# Side-chain replacements in a nanobody against a glyoxalase

The target is glyoxalase from *Brevibacillus laterosporus*.

Target sequence: MKRFKVTVQREDVYIIELNELLFSEDWMKQFREEFYDFHTLEQHAEHIAQLRARFGGGRLEGYGVPLINGKTQNFYDHPEAGININIVSEDEECDAYTEELK

Starting nanobody, numbered sequentially along the chain: EVQLVESGGGLVQPGRSLTLSCAASGFTISSYIMGWYRQAPGKQRELVAAISGSDANYADSVKGRFTISRDNAKNSIYLQMNSLRPEDTALYYCAAIEYPSLPLYWGQGTQVTVSS

Folding the sequences together gives this model.
């Protein structure tokens, strides 16, 4: 068997906006029961960014479909949205580094 | 068939009170975040109150004056609006929110006008 160590590097930067009126204590309790032990909006913002970076656009599990740069799929203004992902940068081409293991 | 039907809007004088109602059919409200939004002429639609379970949250502009409540047996939510001001004049919408992203269902709205 030949073995290789492969390192993939990616840096993505987002500004995550959350409407705290929708992130109720009851919803957060239900989220903790189904998904992860998060207690703060900061933890949810971090997880949302990770989901975007890992899986790209579309529905985010547990969060629904967010706005991207303030717009829906139809690019209409939608001020009632509870989650907006502003993309500062995304490194979609990713660098990879390979070393054969002897 | 999913429906949200608002009622109870009208013309009232400043300082008076009004109760809005929203009756849901085709789904059970207890599984959703339920919210009241409003849109004044020439302004963006805004969330003014939301309820999930027993947790109620309010926009700063209405805190202490408005109270959201729900009655699971009637599959309905309410908005008690006290100490009404002319700036509360708007079309008020009931909404059902499955996740804290985008509202899933909307009512048609009920007009509230606060004027001398």

Every structure here is predicted, and every binding outcome is computed from those structures rather than measured.

## 1. A50M

The first candidate carries A50M in CDR2, and predicted affinity falls sharply. Binder Ala50 only grazes target Leu21 and Leu22, and with methionine no reliable complex emerges. The longer side chain may lack room beside these leucines. The starting design remains the current lead.

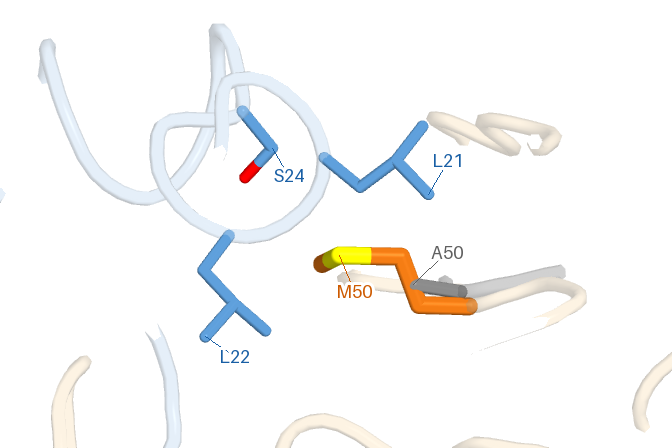
A50M, with the old side chain in gray, the new one in orange, and target Leu21, Leu22 and Ser24 in blue. Only one of the repeated predictions is pictured each time, with dashes for its possible hydrogen bonds; some don't hold up in repeat predictions, and the text doesn't count them.

## 2. S101M

S101M, in CDR3, is expected to hurt badly. Binder Ser101 lies against target Gly64 and Val65 and hydrogen-bonds to the backbone of Tyr63, Val65 and Gly82. Methionine leaves the binding mode uncertain, plausibly because it cannot fit so close to the target's main chain.

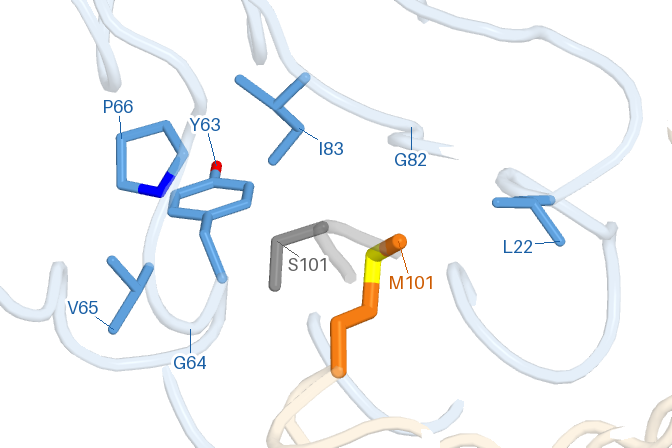
S101M overlaid on the earlier design's pose, near target Tyr63, Gly64, Val65 and Gly82.

## 3. S52Y

With S52Y in CDR2, predicted affinity rises. Serine's hydrogen bond to target Asp26 gives way to a ring resting on Asp26 and Trp27, both in a helix. Binder Ile33 also gains contact with Trp27, and binder Ser54 now hydrogen-bonds to Asp26. Broader coverage of the helix probably explains the gain, and this candidate becomes the current lead.

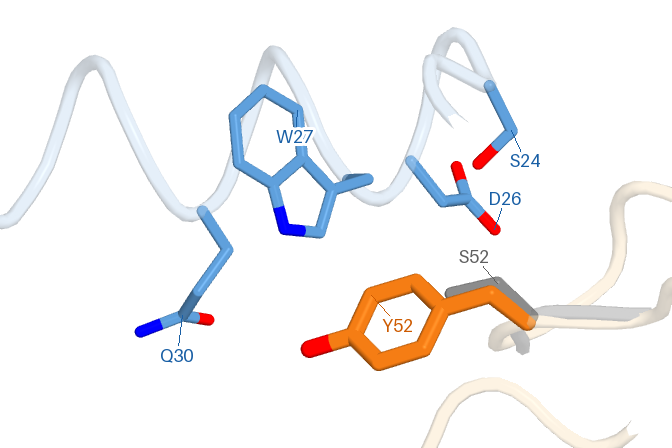
S52Y beside target Asp26, Trp27 and Gln30.

## 4. P100L

The CDR3 replacement P100L is computed to be strongly unfavorable. Binder Pro100 nestles among target Leu22, Phe23, Trp27 and Tyr63. Leucine keeps much of this hydrophobic contact, but neighboring Ser101 loses hydrogen bonds to the target backbone at Tyr63 and Gly82. Proline's rigid ring may hold the loop in shape.

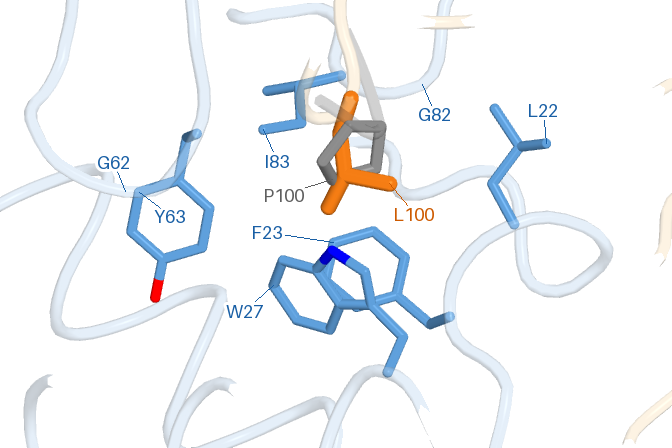
P100L among target Leu22, Phe23, Trp27 and Tyr63.

## 5. I33Y

Predicted affinity falls steeply with I33Y in CDR1. Binder Ile33 touches target Leu22 and Trp27, whereas the tyrosine candidate cannot be placed with confidence. A large ring with a polar tip may fit this nonpolar patch poorly.

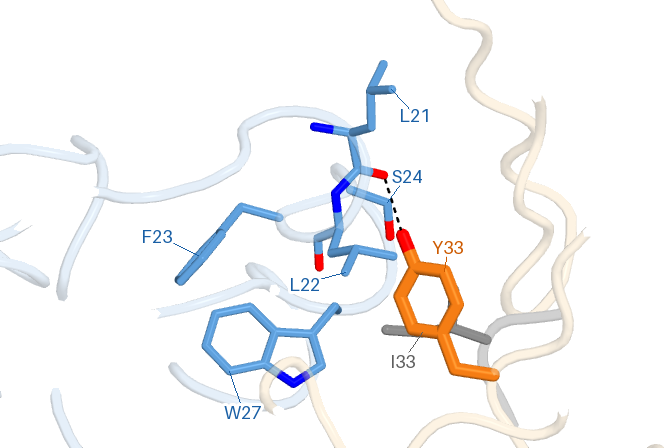
I33Y near target Leu22 and Trp27.

## 6. Y99H

Y99H, in CDR3, is expected to hurt considerably. Binder Tyr99 lies along the target loop at Arg59, Gly62, Tyr63 and Gly64. Histidine yields no dependable arrangement, suggesting that its smaller, more polar ring cannot stand in for tyrosine.

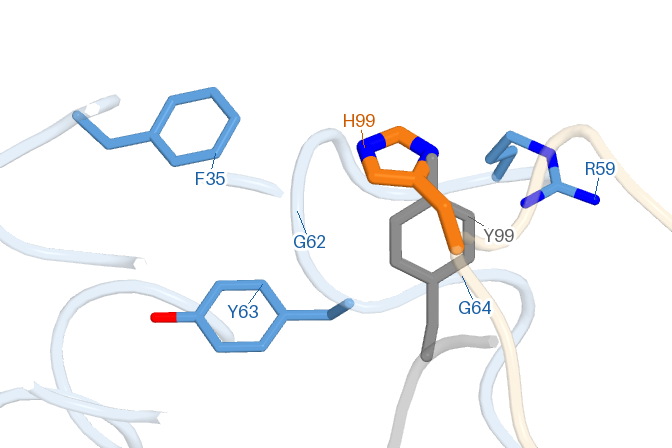
Y99H overlaid on the earlier design's pose, with target Arg59, Gly62, Tyr63 and Gly64.

## 7. Y52H

Y52H is computed to be unfavorable. Histidine still meets target Trp27 and adds a hydrogen bond to its backbone, but gives up the packing against Asp26. Binder Ile33 loses Trp27 as well. The new bond apparently does not repay the lost coverage, and Tyr52 stays.

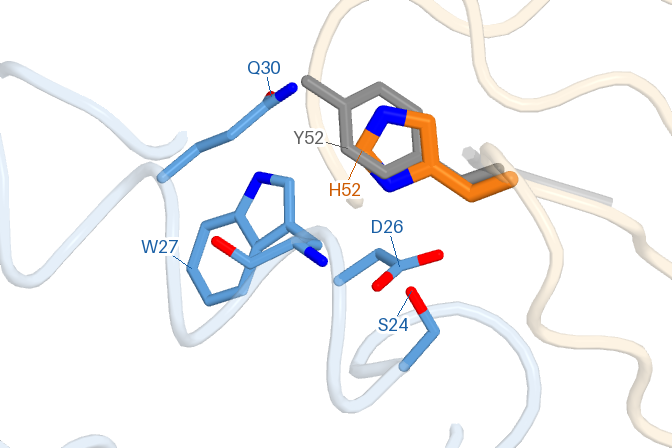
Y52H beside target Asp26 and Trp27.

## 8. Y99I

Y99I brings a large fall in predicted affinity. Where tyrosine covered target Arg59 and Gly62 through Gly64, isoleucine gives no trustworthy model of the complex. A branched aliphatic group offers neither a flat face nor a hydroxyl, and either could matter here.

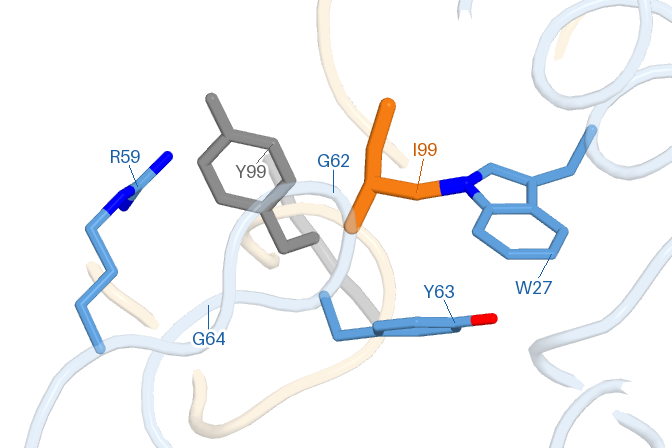
Y99I near target Arg59, Gly62, Tyr63 and Gly64.

## 9. S101Y

S101Y is computed to be highly unfavorable. The current lead's serine bonds to the backbone of target Tyr63, Val65 and Gly82, while the tyrosine candidate finds no convincing position. As with methionine, crowding is the likely cause.

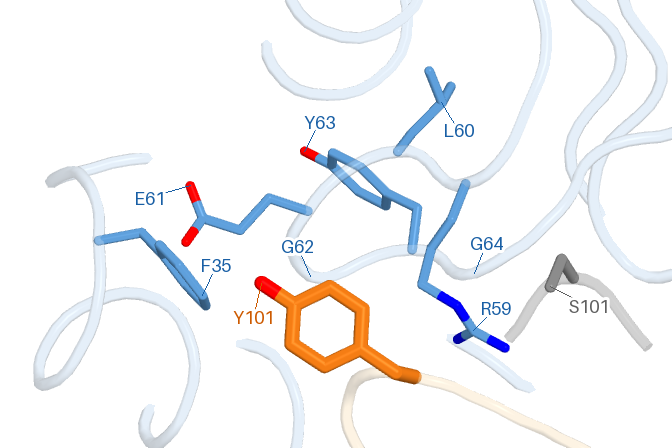
S101Y overlaid on the earlier design's pose, near target Phe35, Arg59, Tyr63 and Gly64.

## 10. N57R

In CDR2, N57R is expected to hurt greatly. Binder Asn57 rests on target Leu21 and hydrogen-bonds to its backbone. With arginine the docking is unresolved, perhaps because a long, charged side chain cannot reproduce that short-range bond.

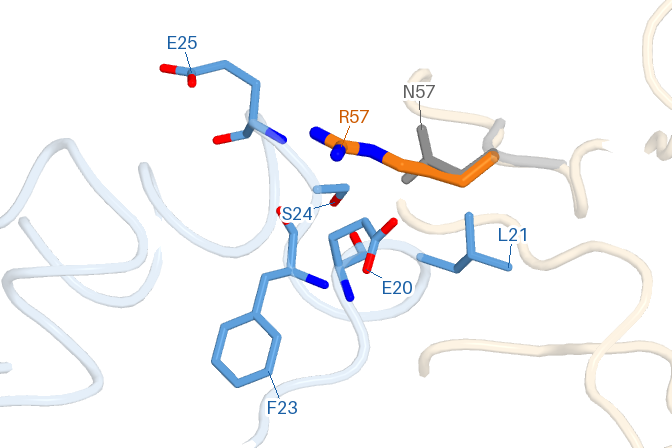
N57R overlaid on the earlier design's pose, near target Glu20, Leu21 and Glu25.

## 11. P100F

Predicted affinity falls far below that of the current lead with P100F. Phenylalanine might seem suited to proline's aromatic partners, target Phe23, Trp27 and Tyr63, yet no reliable complex results. Together with leucine, this suggests that compactness and loop geometry count for more than added hydrophobic surface.

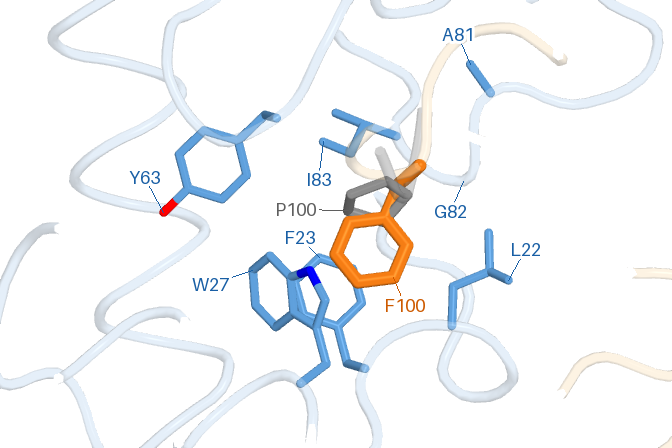
P100F among target Leu22, Phe23, Trp27 and Tyr63.

## 12. I33L

I33L is computed to be very unfavorable. Isoleucine's contact with target Leu22 and Trp27 gives way to an uncertain binding mode. The two side chains are isomers, so the position seems sensitive to shape even when size is unchanged.

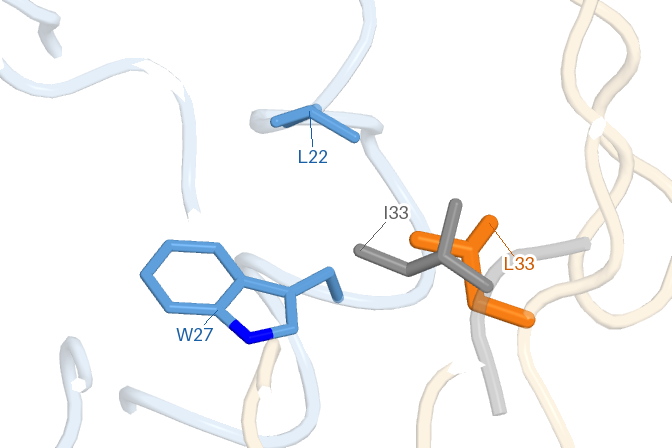
I33L beside target Leu22 and Trp27.

## 13. E98K

E98K, in CDR3, is expected to help. Neither glutamate nor lysine makes a lasting contact with the target, so the contacts do not explain the result. The charge reversal could suit the target's overall acidity, but that is conjecture. The current lead now carries S52Y/E98K.

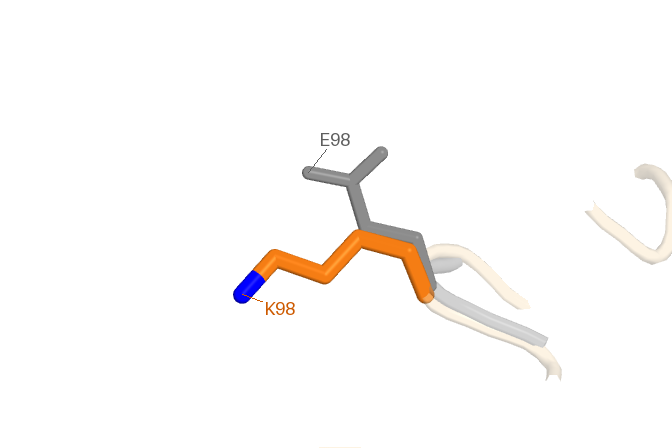
E98K, with no target residue close enough to be drawn.

## 14. N57I

With N57I, predicted affinity falls markedly. Isoleucine touches target Leu21 and Ser24 but cannot make asparagine's hydrogen bond to the Leu21 backbone. Farther away, binder Tyr99 loses target Gly64, and binder Pro100 loses target Tyr63. The short amide may help align the whole interface.

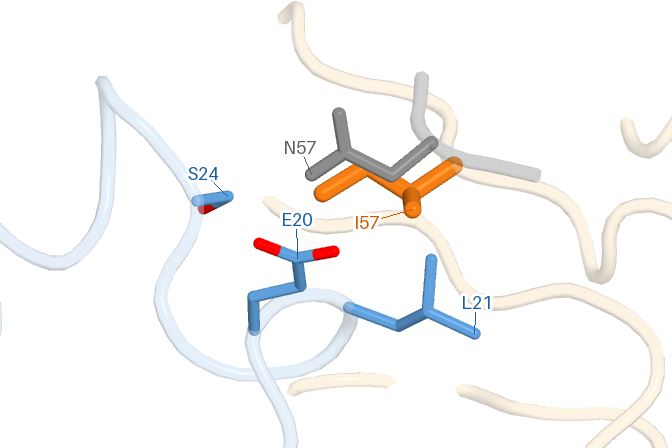
N57I near target Glu20, Leu21 and Ser24.

## 15. Y99F

Y99F is expected to hurt substantially. Phenylalanine keeps target Tyr63 and Gly64 but loses Gly62, and binder Pro100 and Ser101 also shed contacts. Only the hydroxyl has been removed, so it appears important, although it has no steady hydrogen bond to the target in the current lead.

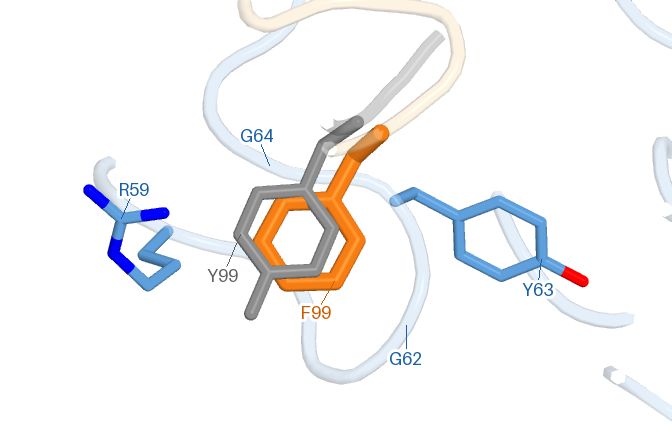
Y99F alongside target Arg59, Gly62, Tyr63 and Gly64.

## 16. S101G

S101G is computed to be favorable. Serine's side-chain contacts disappear, and glycine pairs its own backbone with that of target Tyr63 and Val65. Binder Arg45, in the framework, gains a salt bridge to target Glu80, and binder Pro103 reaches target His78, though some packing elsewhere is lost. Dropping the side chain may let the loop settle differently in a tight space. This replacement joins the current lead.

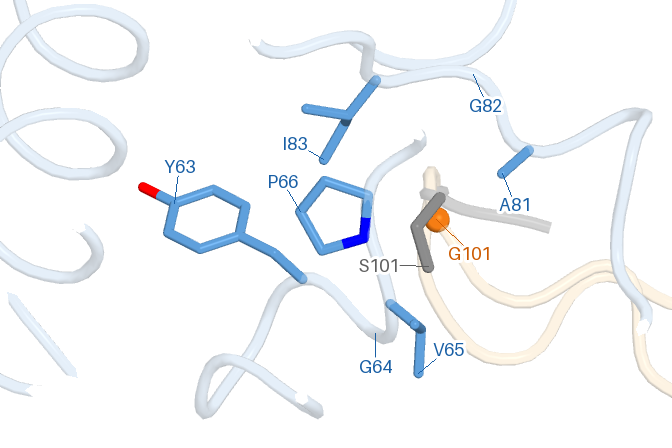
S101G beside target Tyr63, Gly64, Val65 and Gly82.

## 17. Y52N

Predicted affinity falls heavily with Y52N. Tyrosine spans target Asp26, Trp27 and Gln30, which asparagine hardly reaches, and binder Ile33 parts from target Leu22 and Trp27. Along with serine and histidine, this points to a need for a large ring against the helix.

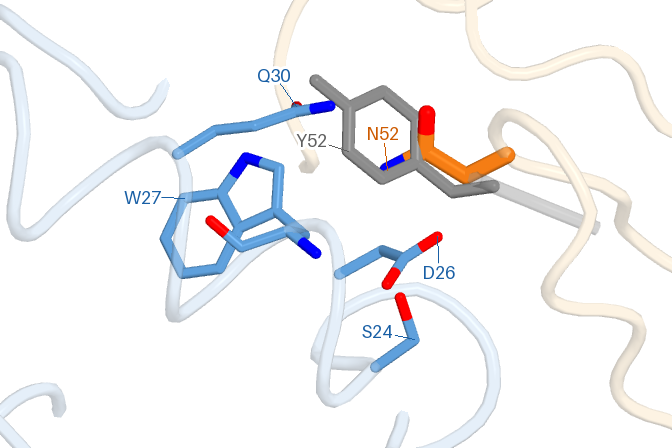
Y52N near target Asp26, Trp27 and Gln30.

## 18. P103Y

The CDR3 replacement P103Y is expected to hurt severely. Tyrosine retains proline's contacts with target His78, Glu80 and Ala81 and adds a hydrogen bond to the Glu80 backbone. However, binder Tyr99 loses target Gly64, and binder Leu102 loses target His78. This proline may also serve to position its neighbors.

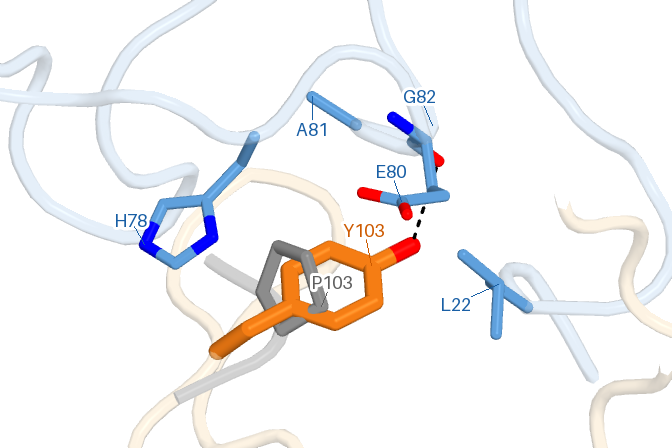
P103Y beside target His78, Glu80 and Ala81.

## 19. D55K

D55K, in CDR2, is computed to be unfavorable. Binder Asp55 sits near the like charge of target Asp26, but hydrogen-bonds to the backbone of Glu25 and Asp26. Lysine removes the repulsion and forms a salt bridge with Glu25 at the cost of those bonds, which seem to be worth more. Asp55 stays.

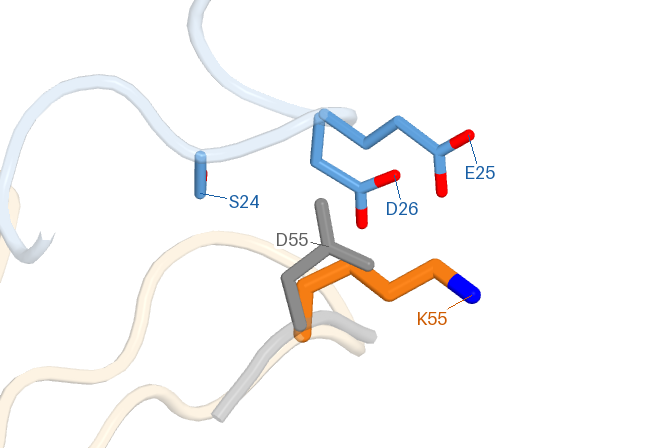
D55K near target Ser24, Glu25 and Asp26.

## What the predictions favor

The best design carries S52Y/E98K/S101G. Its interface is modelled with confidence, and its predicted affinity is far above that of the start.

Final sequence: EVQLVESGGGLVQPGRSLTLSCAASGFTISSYIMGWYRQAPGKQRELVAAIYGSDANYADSVKGRFTISRDNAKNSIYLQMNSLRPEDTALYYCAAIKYPGLPLYWGQGTQVTVSS

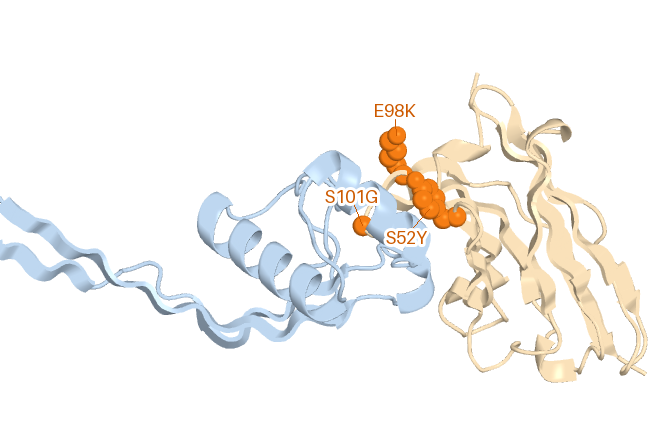
The final complex, with the target in pale blue, the binder in pale orange and the S52Y/E98K/S101G replacements as orange spheres.

Around target Leu21 through Gln30, the predictions favor a large aromatic ring at binder position 52 and the particular shape of isoleucine at 33. They also favor short polar side chains that bond to the target backbone, as Asp55 and Asn57 do, and a small residue at 50.

In CDR3, they favor tyrosine with its hydroxyl at 99, glycine at 101 against the backbone of target Tyr63 and Val65, and prolines at 100 and 103. The first proline meets the target's hydrophobic patch around Phe23 and Trp27, and the second meets its loop around Glu80. Lysine is preferred to glutamate at 98, without a steady target partner.

The predictions argue against adding bulk at 50, 100, 101 or 103, shrinking the ring at 52, or trading hydrogen bonds to the target backbone for charge or hydrophobic contact at 55 and 57. At 33 and 99, even conservative replacements are expected to hurt.